The target was a putative XRE family transcriptional regulator from Bacillaceae, possibly a single domain of it.

Target sequence: MSSIGNTIKTAREMLHMTQEELAQKVRVGTQTIEKYESGEQMPSTQTIMKLSTVLDIPASELLQHQVHTNSAPTNL

Starting nanobody, numbered sequentially along the chain: QVQLQESGGGLVQAGGSLRLSCAASGNIRSIKSSGWYRQAPGKERELVAGIISDGDTKYADSVKGRFTISRDNAKNTVYLQMNSLKPEDTAVYYCAVLARLRDSGGRDYLYWGQGTQVTVSS

Backbone model:
């Protein structure tokens, strides 16, 4: 339980939400949610922000296993 | 920061009962959702039972009628009463919460316990 996919799945399940419901709220296909949760596909930054809003958790929580060690310098 | 402490696991014979507890401590303003996950060797972690702050509960089909989730908001503690245990319930059980910290800007964070072993012998 240490990937962005596991975090998405857990947050969705703890909100008692189906993959189809999450897909509708994020405006992607249900299969795409399945791929995000399995780790087969990485969501884009824009999609991560939508997931953050829908799941009501910070985007940093979704990213902490991928990029958290360099969160201070984001880009120029 | 939030710490989750699970307790109540152990070895029990089939047909027996166990009650798991998960006490949340730390800088907690509120808990939005609490749940119990389990993971058996070689299997994916699965949601067993969950309870949301409005009182809505959810159970895995394999445990309905046998397991009951409940909470004590004064103690920030969630419980899993496990009755009629079967060998297939053998797993490490993990507490998970979505909780809001007092100084986090009003957003929820996901926290995990360390896990407690439940072993059901036939």
């Amino acid at each position: 339980m240490s990937s962005i996919g596991n975090t998405i799945k857990t947050a969705r399940e703890m909100l008692h939400m189906t993959q189809e419901e999450l897909a509708q709220k994020v405006r992607v296909g249900t299969q795409t949610i399945e791929k995000y949760e399995s780790g087969e596909q990485m969501p884009s930054t824009q999609t991560i922000m939508k997931l953050s809003t829908v799941l009501d958790i910070p985007a940093s929580e979704l990213l902490q296993h991928q990029v958290h060690t360099n969160s201070a310098p984001t880009n120029l | 920061q939030v710490q989750l402490q699970e307790s109540g696991g152990g070895l029990v014979q089939a047909g027996g009962s166990l009650r798991l507890s998960c006490a949340a401590s730390g800088n907690i303003r509120s808990i939005k959702s609490s749940g119990w996950y389990r993971q058996a060797p070689g299997k994916e972690r699965e949601l067993v039972a969950g309870i949301i702050s409005d009182g809505d509960t959810k159970y895995a089909d394999s445990v309905k009628g046998r397991f009951t989730i409940s909470r004590d908001n004064a103690k920030n503690t969630v419980y899993l009463q496990m009755n009629s245990l079967k060998p297939e319930d053998t797993a490490v059980y993990y507490c998970a919460v979505l909780a809001r910290l007092r100084d986090s800007g009003g957003r929820d964070y996901l926290y995990w316990g360390q896990g407690t072993q439940v072993t059901v012998s036939s």

All structures and binding effects here were computational predictions, with no experimental measurements behind them.

## Trial 1: CDR1 and CDR2

S34->N with T57->S left predicted binding about the same, so the starting design stayed. Old and new side chains alike only grazed the target, at M14 and H16 respectively. Elsewhere, binder L98 gained contact with target M14, while binder D56 lost its hydrogen bond to target H16.

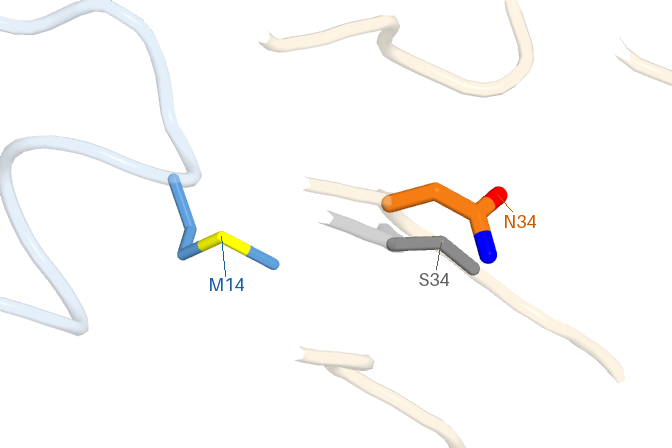
S34->N beside target M14, with the old side chain gray, the new one orange and the target blue. Here and below, any dashes link polar atoms that lie close in one sampled model; the description keeps to bonds found in a majority of the models.

## Trial 2: Position 52

I52->T made no real difference to predicted binding and was not kept. In CDR2, isoleucine lay against target L15 and H16, whereas the smaller, more polar threonine reached only H16. That contact with L15 was apparently dispensable.

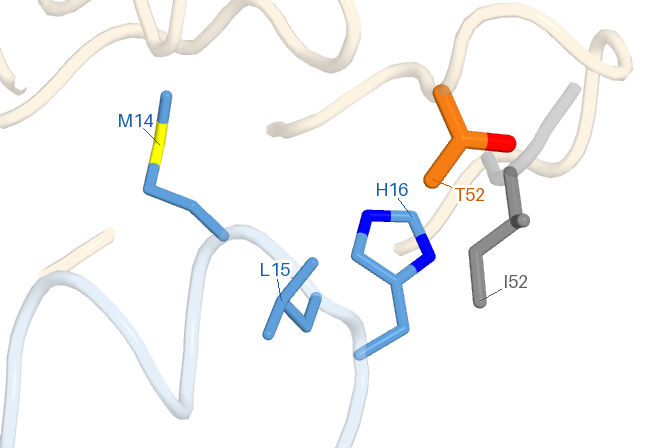
I52->T with target M14, L15 and H16.

## Trial 3: Two prolines

S34->P with A96->P gave a far poorer predicted binder, with no reliable binding pose. Both positions faced target M14, S34 loosely and A96, at the base of CDR3, more closely. Proline restricts the backbone and cannot donate a backbone hydrogen bond, so either substitution may have distorted this surface.

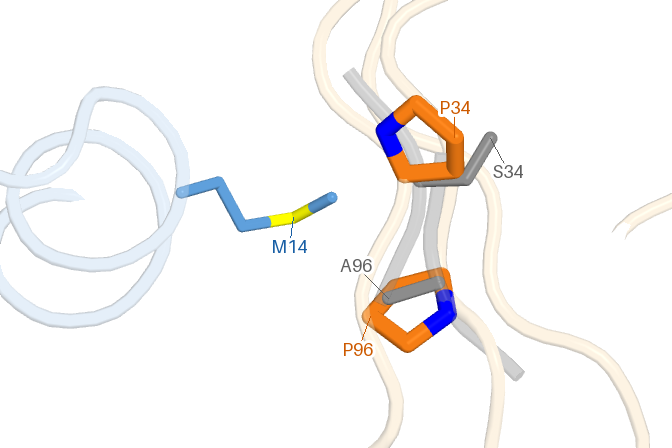
A96->P and S34->P near target M14, with the variant laid onto the earlier design's pose.

## Trial 4: Across the three loops

Together, S33->V, I52->V, D56->Y and D108->E were predicted to impair binding severely, and the complex could not be modelled with confidence. Binder S33 had hydrogen-bonded to the backbone of target M14, and binder D56 to target H16. Valine could not replace serine's bond, and E108 retained a negative charge at a position near target D56. No single cause could be separated out.

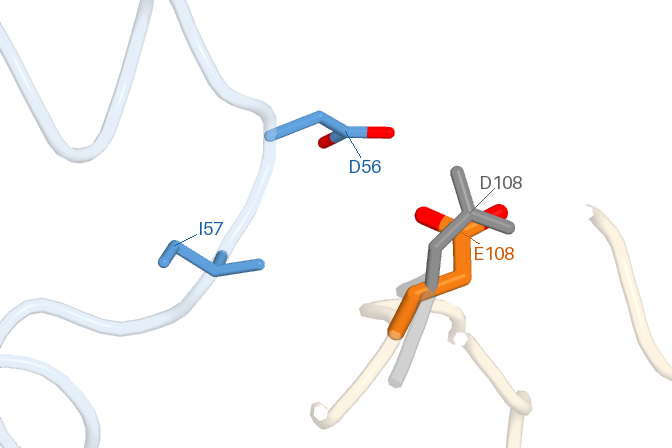
D108->E with target D56 and I57.

## Trial 5: Position 32

With K32->R, predicted binding was essentially unchanged, and lysine stayed. Both CDR1 side chains rested against target L15 and formed a salt bridge with target D56, as suits two long, positively charged residues.

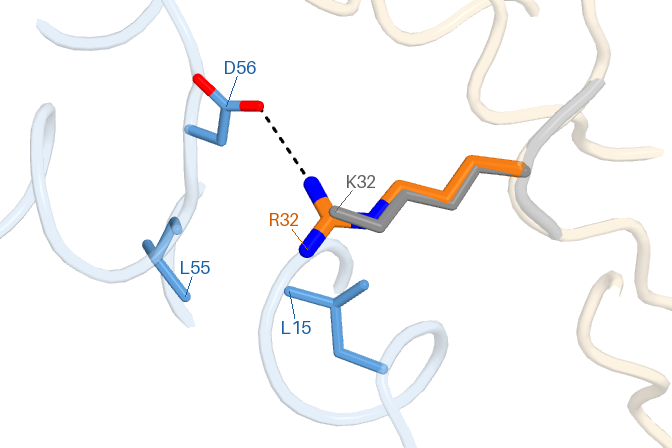
K32->R with target L15, L55 and D56, the old binder laid onto the new pose.

## Trial 6: CDR2 and CDR3

The variant carrying I51->Y, A96->M, L98->R and R107->G was a much poorer predicted binder and had no dependable pose. Binder R107 had made hydrogen bonds to target S52 and the I57 backbone, a salt bridge with D56 and contact with P58, all beyond glycine's reach. Added bulk at 96 and a charge at 98 may also have suited the hydrophobic target residues M14 and L15 poorly.

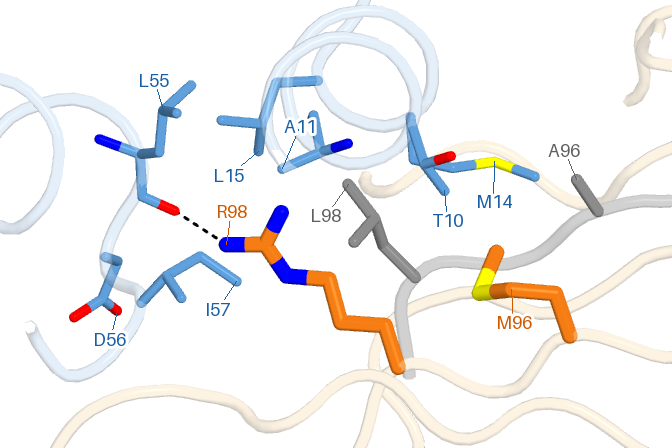
L98->R and A96->M among target residues including M14, L15 and I57.

## Trial 7: Position 56

D56->T in the binder's CDR2 was neutral for predicted binding and was set aside. Aspartate had hydrogen-bonded to target H16, while threonine only brushed it, suggesting that this bond contributed little.

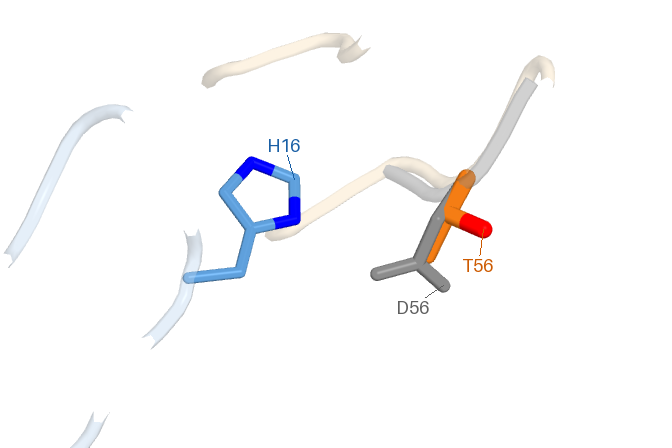
Binder D56->T beside target H16, the old binder laid onto the new pose.

## Trial 8: Two lysines

I52->K with R107->K was predicted to improve binding, and this became the best design so far. K52 preserved the contacts with target L15 and H16 and added a hydrogen bond to the L15 backbone, something isoleucine's side chain cannot do. K107 gave up arginine's hydrogen bonds but kept the salt bridge with target D56 and lay against I57 and P58. Either lysine, or both, could have supplied the gain.

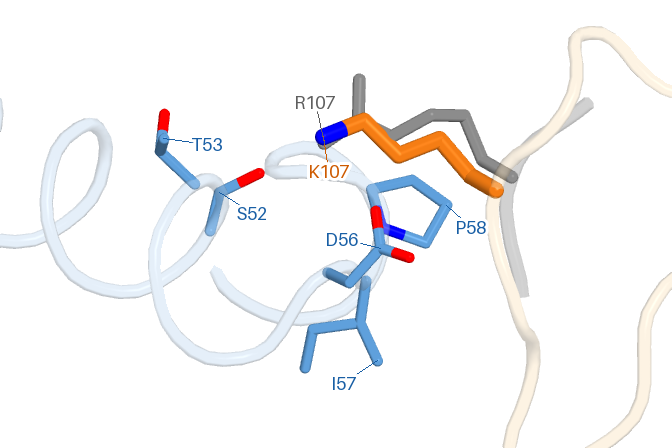
R107->K with target S52, T53, D56, I57 and P58.

## Trial 9: Within CDR2

K52->R with D56->Y made a poorer predicted binder than the two-lysine design. R52 still hydrogen-bonded to the backbone of target L15 but no longer nestled against that residue. Y56 lost the hydrogen bond to target H16 and hardly met it. Since threonine had shed that bond harmlessly, the larger side chains may have fitted less well.

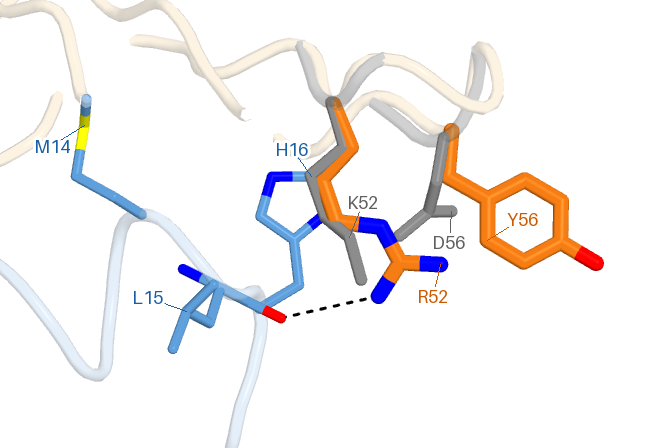
Binder K52->R and D56->Y with target M14, L15 and H16, the old binder laid onto the new pose.

## Trial 10: Four nonpolar side chains

Predicted binding was greatly impaired by G35->M, K52->F, K107->A and Y109->I, which left no credible pose. The set removed the side chains that had bonded to the target's L15 backbone and D56, along with the ring lying on its P58 and E61. Methionine may also have crowded the space beside target M14.

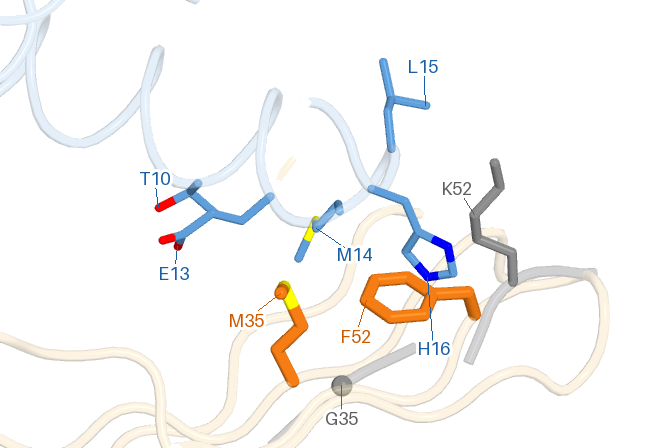
K52->F and G35->M near target E13, M14, L15 and H16.

## Trial 11: Position 51

I51->L scarcely altered predicted binding and was not carried forward. These similarly sized CDR2 residues both made only glancing contact with target H16. Framework Y37 gained contact with target M14, without evident benefit.

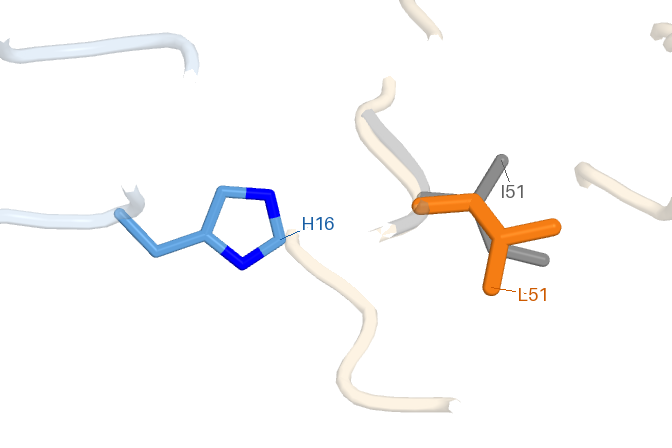
I51->L beside target H16.

## Trial 12: Sites in each loop

S33->I, D56->S, G106->K and L110->F produced a far poorer predicted binder whose placement on the target was uncertain. The original S33 had sat against target M14, G106 at the edge of target D56, and L110 against target T10. All three grew, so crowding was plausible, though no one substitution could be blamed.

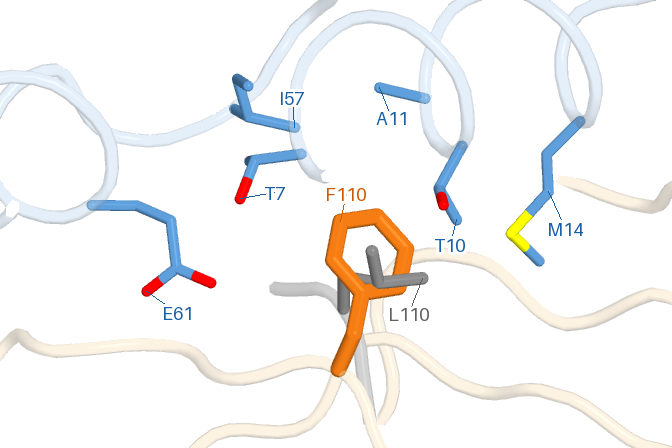
L110->F among target residues including T7, T10, A11 and M14.

## Trial 13: Along CDR3

The combination of A96->S, L98->F, K107->E and Y109->F was predicted to impair binding. The pose shifted, and F98 reached target M14 and I57 as well as L15, while S96 and F109 kept their predecessors' partners. E107, however, lost the salt bridge with target D56 and the contact with I57. A negative charge near that aspartate may have outweighed the added hydrophobic contact.

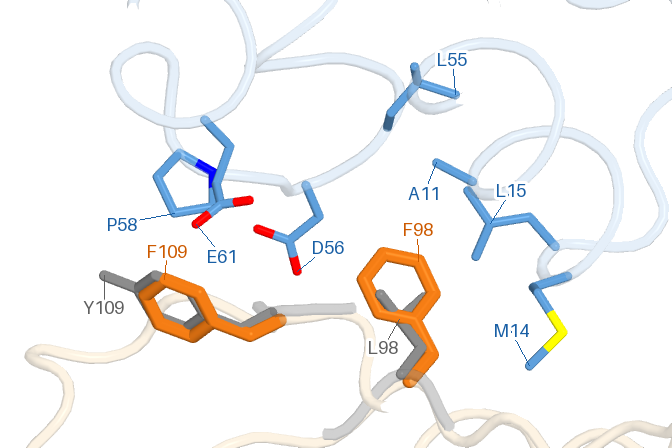
L98->F and Y109->F with target residues including M14, L15, P58 and E61.

## Trial 14: Position 98

L98->G alone was predicted to impair binding drastically, and no trustworthy pose emerged. This CDR3 leucine had rested on target L15. Glycine removed that hydrophobic side chain and probably loosened the loop too.

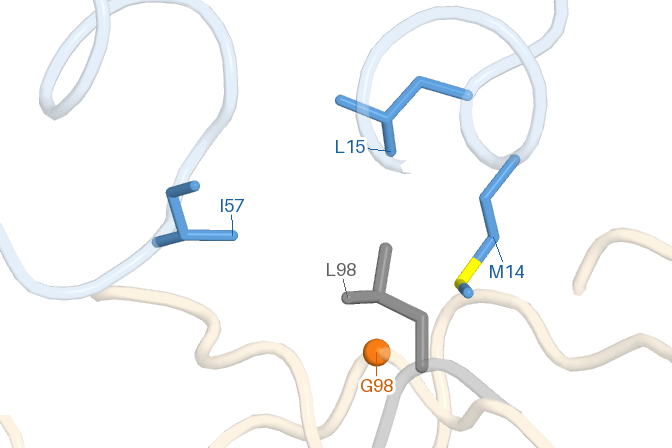
L98->G with target M14, L15 and I57.

## Trial 15: Position 108

D108->L yielded a better predicted binder, now the best design so far. In CDR3, aspartate had placed its negative charge close to that of target D56. Leucine lay against that residue instead and preserved the hydrogen bond between their backbones. Relief of repulsion and closer packing were the likely reasons for the gain, which came even as binder K32 lost its salt bridge to target D56.

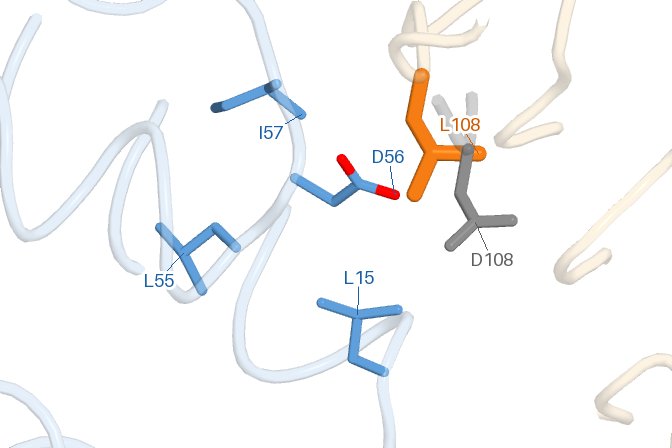
D108->L with target L15, L55, D56 and I57.

## Trial 16: Position 111

Y111->F left predicted binding level, so tyrosine remained. Neither CDR3 ring touched the target consistently, and the hydroxyl apparently had little to contribute.

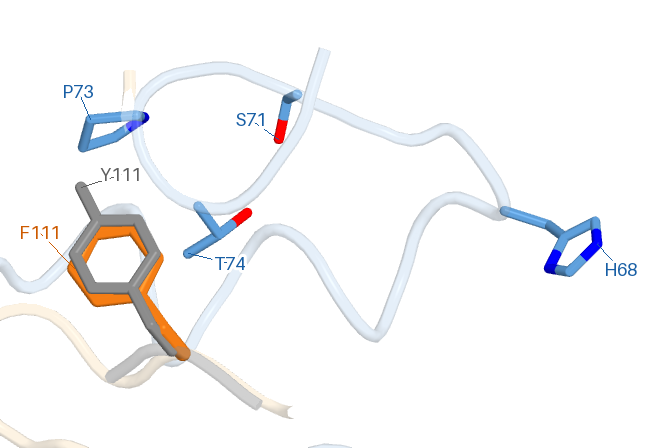
Y111->F with target H68, S71, P73 and T74.

## Trial 17: Four polar side chains

Against the L108 design, K52->T, D103->S, L108->D and Y109->S gave a poorer predicted binder. T52 lost contact with target L15, and D108 brought back the like charge beside target D56, probably part of the cost given trial 15. S109 traded tyrosine's contacts with target P58 and E61 for a hydrogen bond to E61. Position 103 had no lasting contact either way.

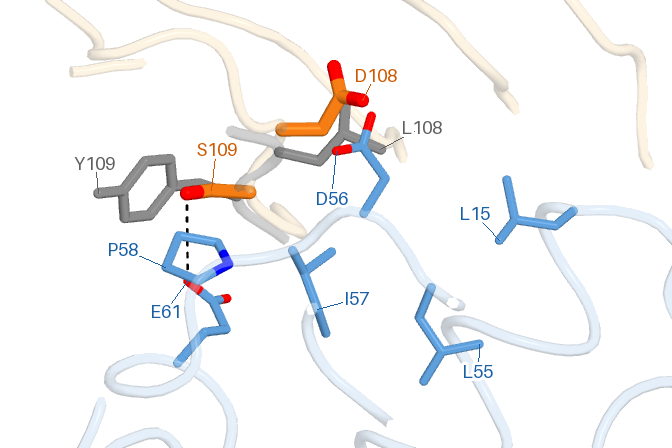
L108->D and Y109->S with target residues including D56, P58 and E61.

## Trial 18: Positions 33, 52, 104 and 107

S33->A, K52->I, S104->G and K107->R were predicted to improve binding, making this the best design so far. A33 stayed against target M14, and I52 against L15 and H16, though each lost a hydrogen bond to the target's backbone. R107 lay on target D56 and P58 without a salt bridge, and position 104 still had no persistent contact. Binder L98 newly reached target A11. Tighter hydrophobic packing may have helped, but the contacts did not clearly explain the gain.

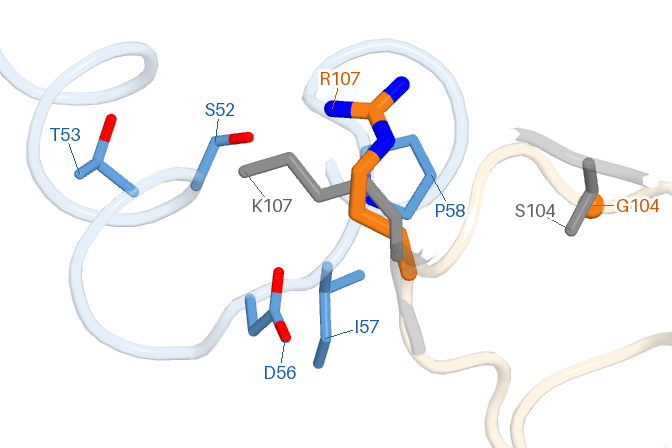
K107->R and S104->G with target residues including D56, I57 and P58.

## Trial 19: Positions 100 and 106

R100->H with G106->S was predicted to impair binding and was dropped. In CDR3, arginine had formed a salt bridge with target D56, while the shorter, mostly uncharged histidine found no stable partner. Position 106 only skimmed target D56 either way, and binder L98 lost contact with target A11. The missing salt bridge was a plausible cause, though it was not tested alone.

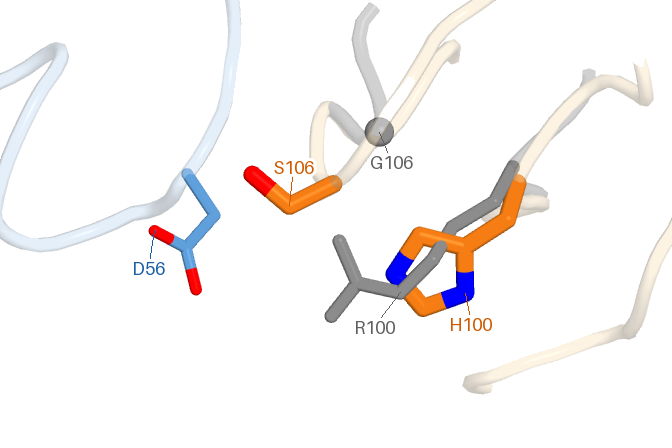
R100->H and G106->S near target D56.

## The final design

The best design overall came from trial 18 and was a far better predicted binder than the start, with a confidently modelled interface. It carried S33->A, S104->G and D108->L, positions 52 and 107 having returned to their original residues.

Final sequence: QVQLQESGGGLVQAGGSLRLSCAASGNIRSIKASGWYRQAPGKERELVAGIISDGDTKYADSVKGRFTISRDNAKNTVYLQMNSLKPEDTAVYYCAVLARLRDGGGRLYLYWGQGTQVTVSS

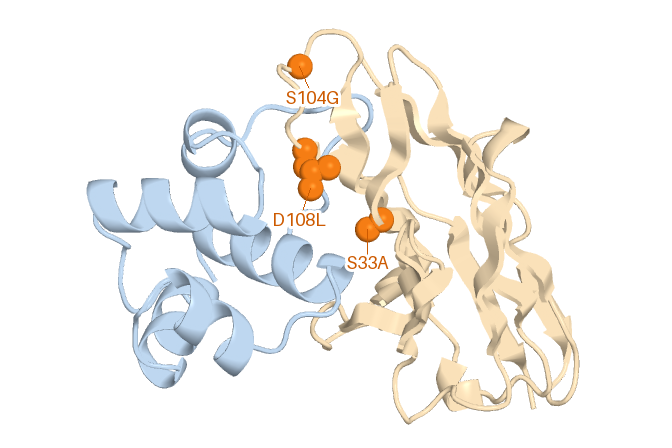
The final complex, with the target pale blue, the binder pale orange and side chains that differ from the start as orange spheres.

The predictions favored hydrophobic cover for target A11, M14 and L15. Binder L98 touched all three, and replacing it with glycine was the most damaging single substitution. Small alanines at 33 and 96 sat against target M14, while position 52 accepted isoleucine, threonine or lysine beside target H16. Framework Y37, L47 and W112, with CDR3 L110, covered target T10 and E13, though these were never varied alone.

Around target D56, the predictions favored leucine over aspartate at binder 108, the only improvement traced to one substitution. The leading designs also kept arginine at 100, arginine or lysine at 107, and Y109 against target P58 and E61. Several hydrogen bonds appeared expendable. The main things to avoid were negative charge beside target D56 and loss of the side chain at 98. Prolines or bulkier residues at the small positions facing target M14 also looked unfavorable, although that evidence came only from combined substitutions.